# Substitutions in a minibinder against ribosomal protein bS18

The target is small ribosomal subunit protein bS18 from Chloroflexota.

Target sequence: MADDRDYRDMDSNGRRPFRRRPVQKKKCTKEVSFSYKQPETLRPYITSHGRIKPQRLNGFCAKHQRKLALEIKRARHLALLPFVTD

Starting binder sequence: PKKPFDIETPAGGKTIVIRADKYFSKFAEALKDFYAKNGLFKMSDKKKIEIFDEVEREFAGKSLDERIKIGRELAKKYKSPAVSIIIVAALLLD

This is the structural model for those sequences.
Amino acid sequence: MADDRDYRDMDSNGRRPFRRRPVQKKKCTKEVSFSYKQPETLRPYITSHGRIKPQRLNGFCAKHQRKLALEIKRARHLALLPFVTD
Amino acid sequence: PKKPFDIETPAGGKTIVIRADKYFSKFAEALKDFYAKNGLFKMSDKKKIEIFDEVEREFAGKSLDERIKIGRELAKKYKSPAVSIIIVAALLLD
């Protein structure tokens, strides 16, 4: 069972978080495939509670992650997506 | 915006005031009643997107003060509280 959540405090001896390279340079070579105009394109990047999935989970570069956050904010403001729930 | 401001909306022979402040989008439960009262849920998703897109085009390249002035003009044009909610959303998005 692979857990790709990269917990900072998850480790036994020898599996220190220092092995994790939290930053990698990702080239933003592709156009984004999501838009607030098609809210269903945003839903894969949102948790069941409506929070935006973190950058590393989505596999986006920083620019695309910022674009995602903006598109989701637009969709929320227009009531096209539900607000965060608990 | 950092300072709250109001968008006055003539509708049905009276003026409906939509207040824009930094907490507008953070209080989802309080906003549900406000959105329902002002008809946002009755507007189709397609119409919401069309209006929001038009508003963003009008705001392009403008300062916040200019966008507020344009937003007030658009509110008078559309005469719809639901549209004014969309205008406020665009103003707060920045």

All structures and binding effects here are computed, and would need confirming by experiment.

## Trial 1: P10E and D45L

Binder P10, in the first strand, has no stable contact, while D45 in helix 2 lies against target L80. The pair is predicted to weaken binding severely, and no reliable pose emerges. Leucine looks a natural partner for L80, but either change could be responsible.

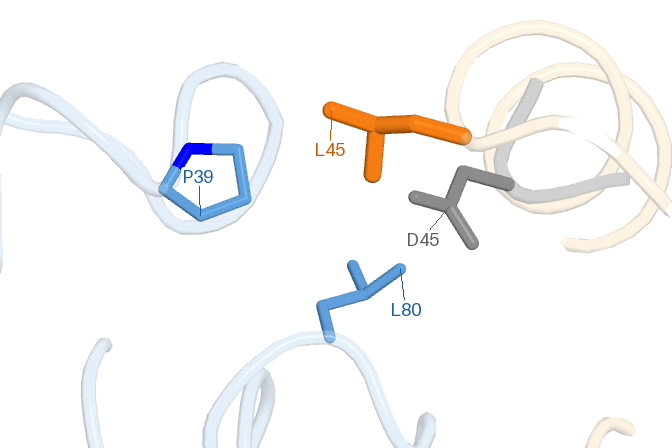
D45L near target P39 and L80, with the old side chain gray, the new one orange and target residues blue. These views use one predicted model apiece and draw its polar contacts as dashes; the description keeps to bonds found in a majority of the models.

## Trial 2: L31F, L40W, I49E and L93P

Binder L31 contacts target F83, L40 grazes H77 to A79, I49 meets Y36, K37 and L80, and L93 covers L70, K73 and R74. For predicted binding, the set is very harmful. The complex cannot be modelled reliably, though a charge at 49 and a proline at 93 could each spoil a nonpolar contact.

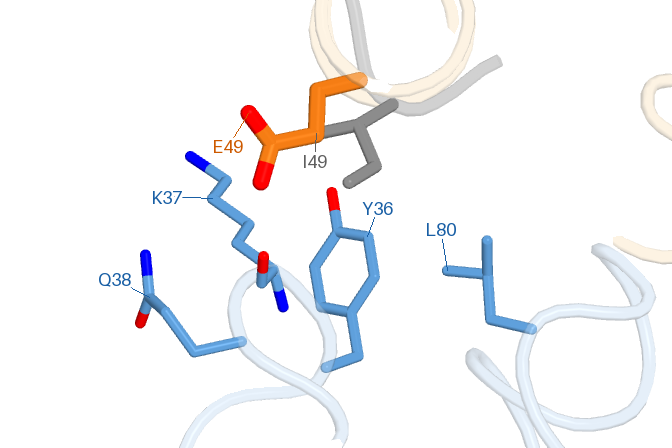
I49E overlaid on the parent pose, with target Y36, K37, Q38 and L80.

## Trial 3: L40K and E56D

Binder L40 sits in a loop at the interface edge, and E56 in helix 2 forms a salt bridge with target R74. Next to the parent sequence, the variant is predicted to bind worse. K40 finds no partner, D56 hardly reaches R74, and binder Y35 loses its hydrogen bond to the target's H77 backbone. Aspartate is probably too short for the bridge, though that need not explain the loss.

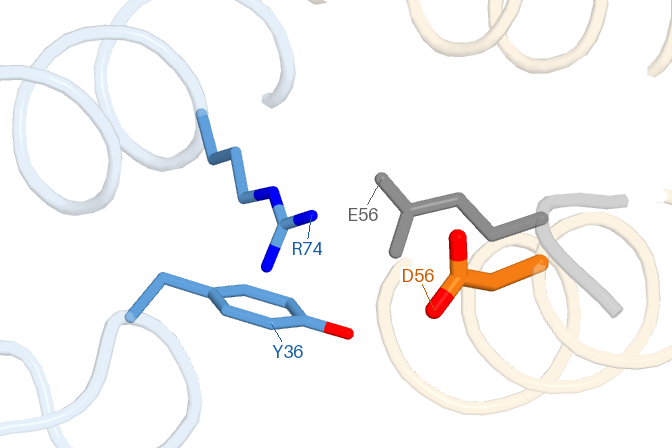
E56D beside target Y36 and R74.

## Trial 4: L31Y and E56D

The same shortening of R74's partner now accompanies a change to binder L31, which meets target F83 from helix 1. The modelled hold on the target is weaker, with no dependable pose. E56D is common to both setbacks but is never tested alone.

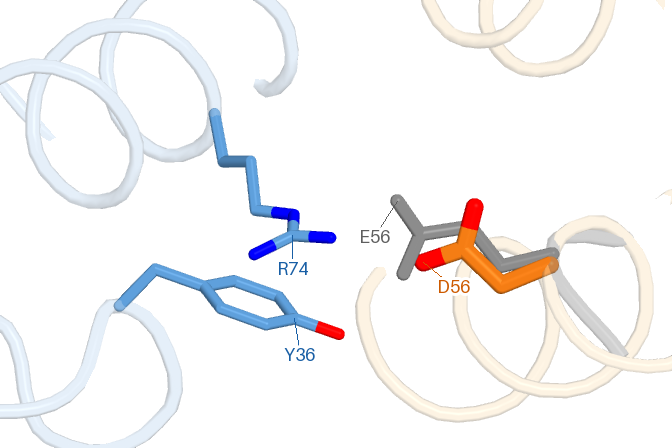
E56D overlaid on the parent pose, near target Y36 and R74.

## Trial 5: F52L

Binder F52, in helix 2, nestles among target Y36, R74 and L78. The variant is expected to bind less avidly than the parent sequence. Leucine keeps Y36 and L78 but loses R74, and the E56 salt bridge goes too. This site seems to need the breadth of a ring to span all three residues.

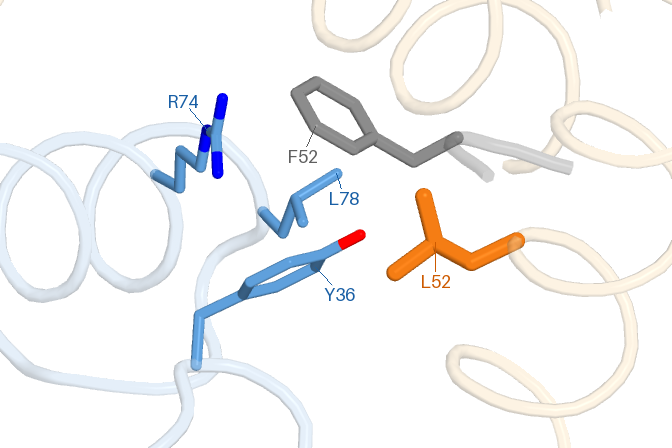
F52L among target Y36, R74 and L78.

## Trial 6: Y23L

Binder Y23, in helix 1, has no lasting contact. Y23L gives a roughly equivalent binder in the prediction and is not kept. L23 reaches target H77, but binder S25 and A89 each give up an interaction with that histidine, so the changes may cancel.

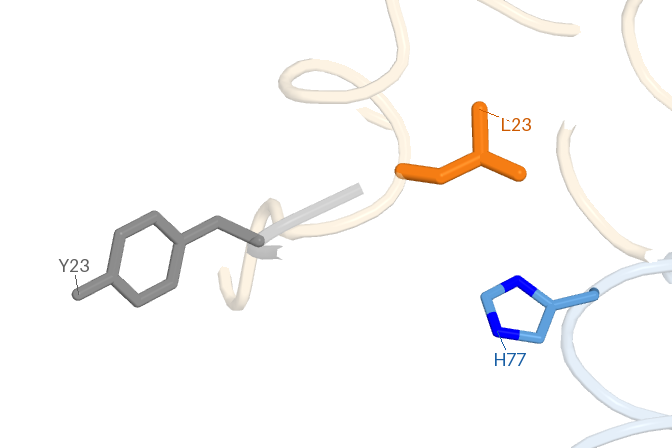
Y23L near target H77, with the old binder overlaid on the new pose.

## Trial 7: K32R and D94Q

Neither binder K32, in helix 1, nor the terminal D94 has a steady partner. Together the substitutions improve predicted binding, and the variant becomes the parent sequence. Both new residues also stay free, while binder L93 gains contact with target H77 and A89 loses its backbone hydrogen bond there. These contacts offer no clear explanation.

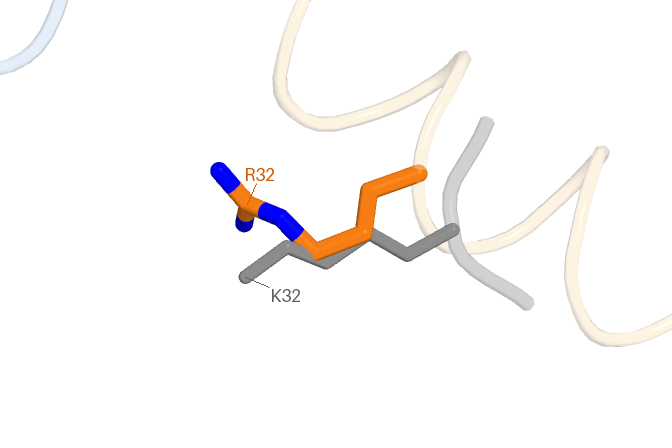
K32R, with no target residue close enough to draw.

## Trial 8: R32Q, E56L, L93Y and Q94M

Binder R32 and Q94 are free, E56 pairs with target R74, and L93 rests on K73, R74 and H77. The combination is beneficial for predicted binding, and all four substitutions are carried forward.

Q32 hydrogen-bonds to the target's H77 backbone and touches A79, contacts that binder Y35 gives up. Y93 spreads over L70, K73 and H77, and the backbones of Y93 and M94 both hydrogen-bond to R74. L56 only brushes Y36 and R74, so the salt bridge is dispensable here. Better anchoring of the binder's tail plausibly helps, but no single substitution can take the credit.

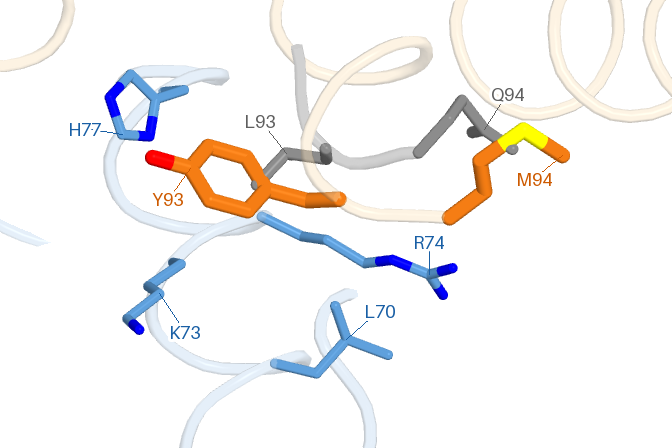
L93Y and Q94M with target L70, K73, R74 and H77.

## Trial 9: F24L, L56D, I85L and Y93S

Binder F24 leans on target H77, I85 skims it, L56 is peripheral, and Y93 covers L70, K73 and H77. The variant is predicted to bind far worse than the parent sequence. L24 and L85 lose touch, D56 scarcely meets R74, and S93 contacts only R74. Stripping two aromatic rings from around H77 is a likely cause.

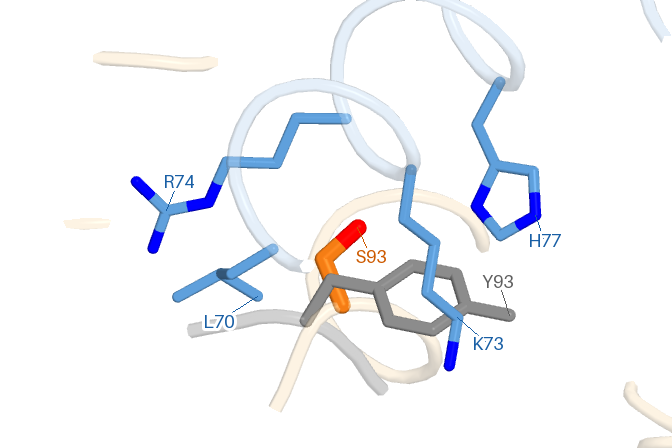
Y93S beside target L70, K73, R74 and H77.

## Trial 10: D45N and F52E

Binder D45 adjoins target L80, and F52 spans Y36, R74 and L78. The computed hold on the target is much weaker, and no trustworthy pose results. Since even leucine falls short at 52, a charge against Y36 and L78 is the stronger suspect.

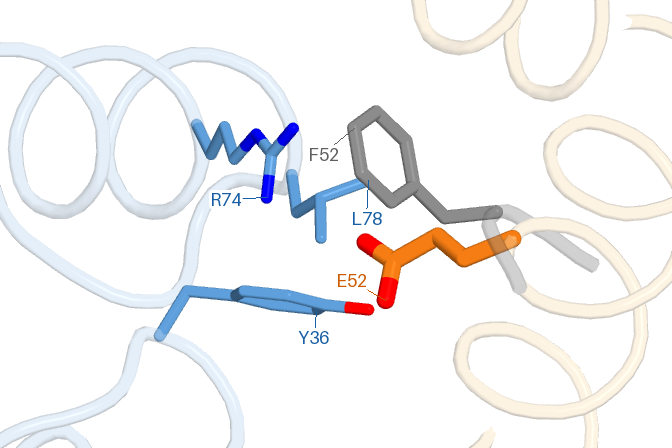
F52E overlaid on the parent pose, among target Y36, R74 and L78.

## Trial 11: K48R

Binder K48, in helix 2, hydrogen-bonds to the backbone of target L78. The variant should bind more avidly, according to the model, and becomes the parent sequence. R48 makes the same bond, so no new contact explains the gain. Its guanidinium group may simply offer better geometry to the backbone carbonyl.

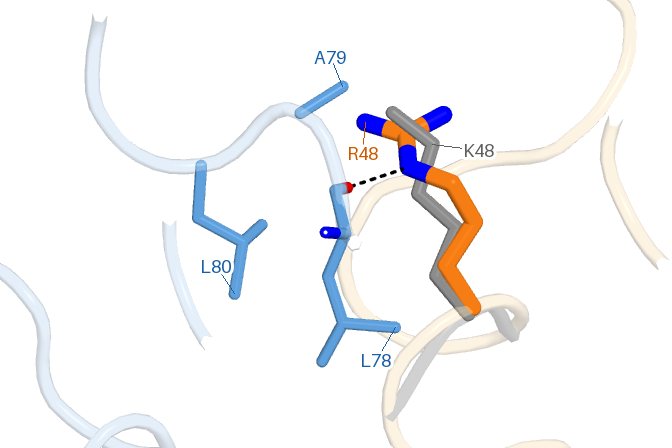
K48R beside target L78, A79 and L80.

## Trial 12: Y23L

Binder Y23, still without a steady contact, is replaced in the current parent sequence. This time Y23L makes a poorer predicted binder. L23 again reaches target H77, but the pose shifts, binder F24 and S25 lose their interactions with H77, and E29 leaves F83. A substitution that was neutral earlier now seems to displace more than it adds.

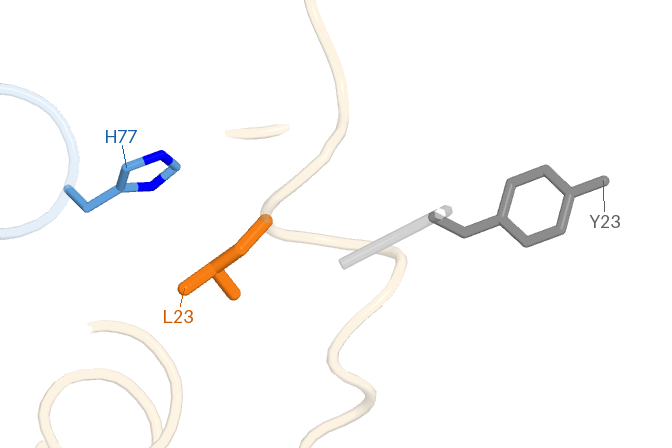
Y23L and target H77, with the old binder overlaid on the new pose.

## Trial 13: A28G and Y93R

Binder A28, in helix 1, lightly touches target H77 and F83, while Y93 lies across L70, K73 and H77. The pair sharply weakens predicted binding. The pose moves, G28 contacts nothing, and R93 ends up against F83. Arginine may be repelled by target K73 and R74, and glycine may loosen the helix.

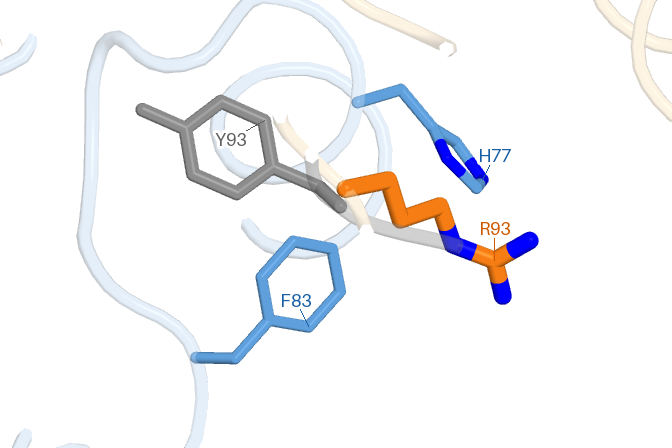
Y93R with target H77 and F83, the old binder overlaid on the new pose.

## Trial 14: A36K and N38Y

Binder A36 and N38 sit in helix 1 with no stable target contacts. For predicted binding, the pair is very harmful. Neither new residue engages the target, and binder Q32 loses a hydrogen bond to the R76 backbone, which hardly explains so large a drop.

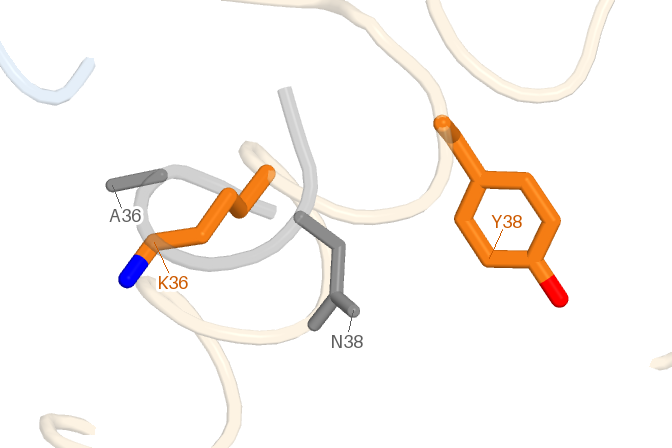
A36K and N38Y, with no target residue near enough to draw.

## Trial 15: Y35L and F41L

Binder Y35 no longer has a steady partner, and F41 touches target A79 from a loop. The variant is predicted to bind about as well as the parent sequence, which is retained. L35 stays free and L41 only grazes A79, suggesting that neither ring matters much now.

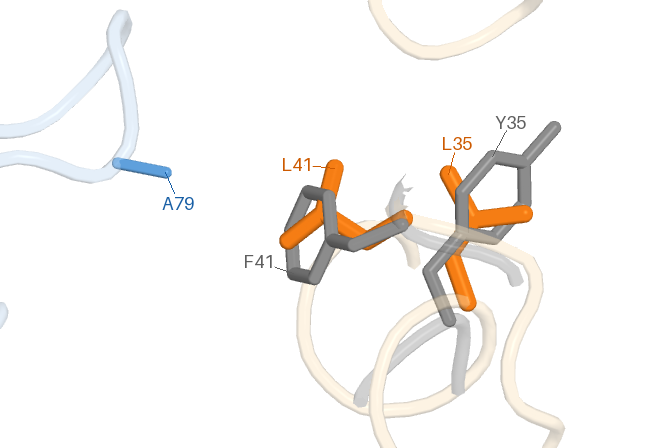
F41L and Y35L near target A79.

## Trial 16: K14E, Q32K, D53E and Y93D

Binder K14 is free, Q32 bonds to the target's R76 and H77 backbone, D53 engages Y36 and K37, and Y93 covers L70, K73 and H77. The modelled hold on the target is weaker. In a shifted pose, E14 stays free, E53 keeps both partners, K32 moves to F83, and D93 forms a salt bridge with R74. That bridge apparently cannot repay the lost ring contacts and backbone bonds.

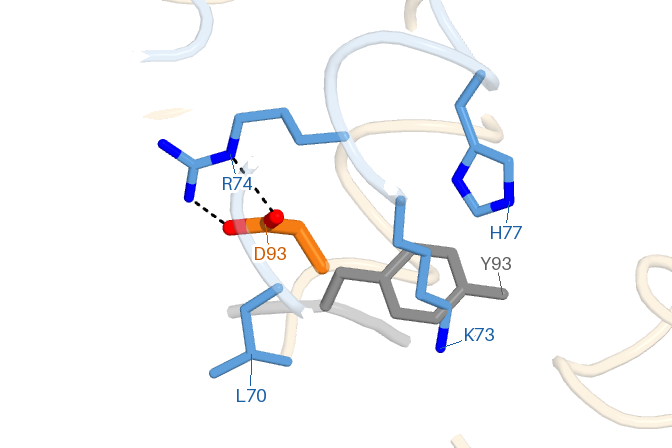
Y93D beside target L70, K73, R74 and H77.

## Trial 17: R48Y and F52H

Binder R48 bonds to the target's L78 backbone, and F52 sits one turn away against Y36, R74 and L78. The variant is expected to bind far less avidly. It docks differently, with Y48 on R74 and H52 just brushing H77. Changing both residues probably removes the grip around L78 that sets the orientation.

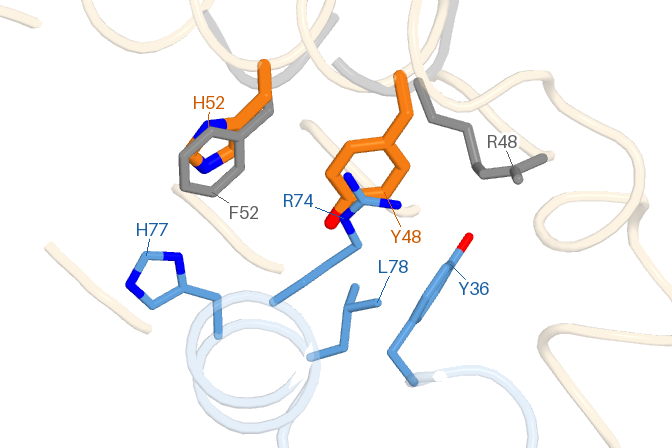
R48Y and F52H with target Y36, R74, H77 and L78, the old binder overlaid on the new pose.

## Trial 18: F24Q, Q32R, L56E and M94P

Binder F24 meets target H77, Q32 bonds to the R76 and H77 backbone, L56 skims Y36 and R74, and the M94 backbone bonds to R74. The set makes a poorer predicted binder. E56 restores the salt bridge and P94 keeps the backbone bond, but Q24 and R32 contact nothing steadily. The losses around H77 seem to outweigh the recovered bridge.

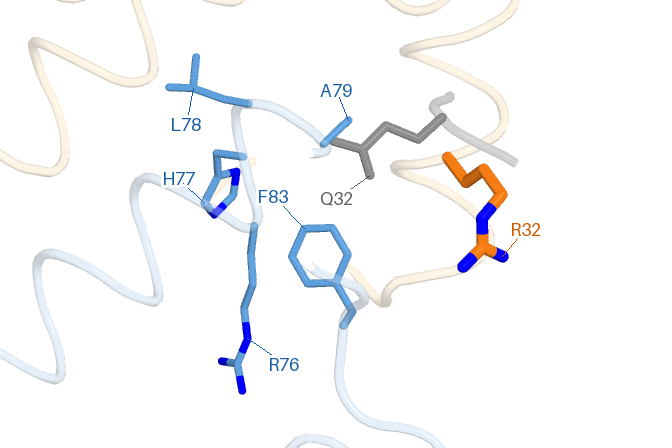
Q32R near target R76, H77, L78, A79 and F83.

## Trial 19: R48S

Binder R48 donates a hydrogen bond to the target's L78 backbone. R48S alone greatly weakens predicted binding. Serine touches L78 without making that bond, and binder Y93 loses target L70. The position appears to need a long, positively charged donor.

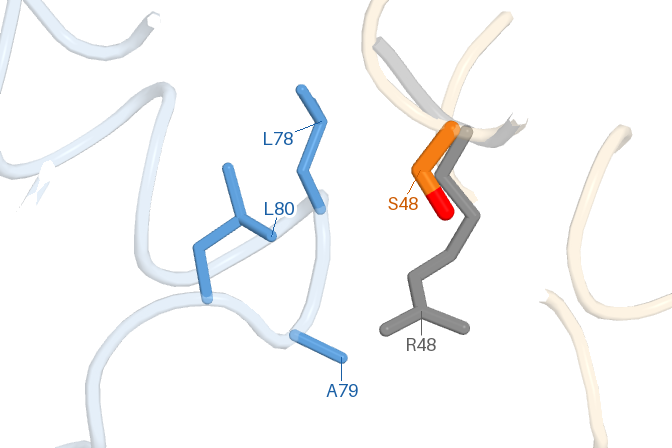
R48S beside target L78, A79 and L80.

## What the predictions favor

The best design comes from trial 11 and differs from the start by K32Q, K48R, E56L, L93Y and D94M. It is predicted to bind far better, with a confidently modelled interface.

Final binder sequence: PKKPFDIETPAGGKTIVIRADKYFSKFAEALQDFYAKNGLFKMSDKKRIEIFDEVLREFAGKSLDERIKIGRELAKKYKSPAVSIIIVAALLYM

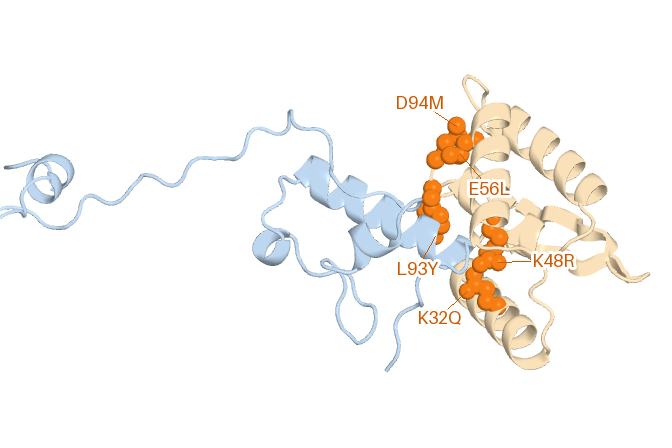
The final complex, with the target pale blue, the binder pale orange and the changed side chains as orange spheres.

The predictions favor a binder that surrounds target R74, H77 and L78. The clearest preferences, from single substitutions, are phenylalanine at binder position 52, spanning target Y36, R74 and L78, and arginine at 48, reaching the L78 backbone.

Evidence from combined changes favors tyrosine at 93 over target L70, K73 and H77, glutamine at 32 bonding to the target backbone, and phenylalanine at 24 against H77. The best design also keeps binder D45 and I49 beside target L80, and D53 paired with Y36 and K37, while positions 35 and 41 tolerate leucine.

The predictions argue against shrinking 48 or 52, placing small or charged residues at 93, and trading ring contacts or backbone hydrogen bonds for a salt bridge to target R74. Even binder positions without target contacts, such as 23, 36 and 38, should not be assumed free to change.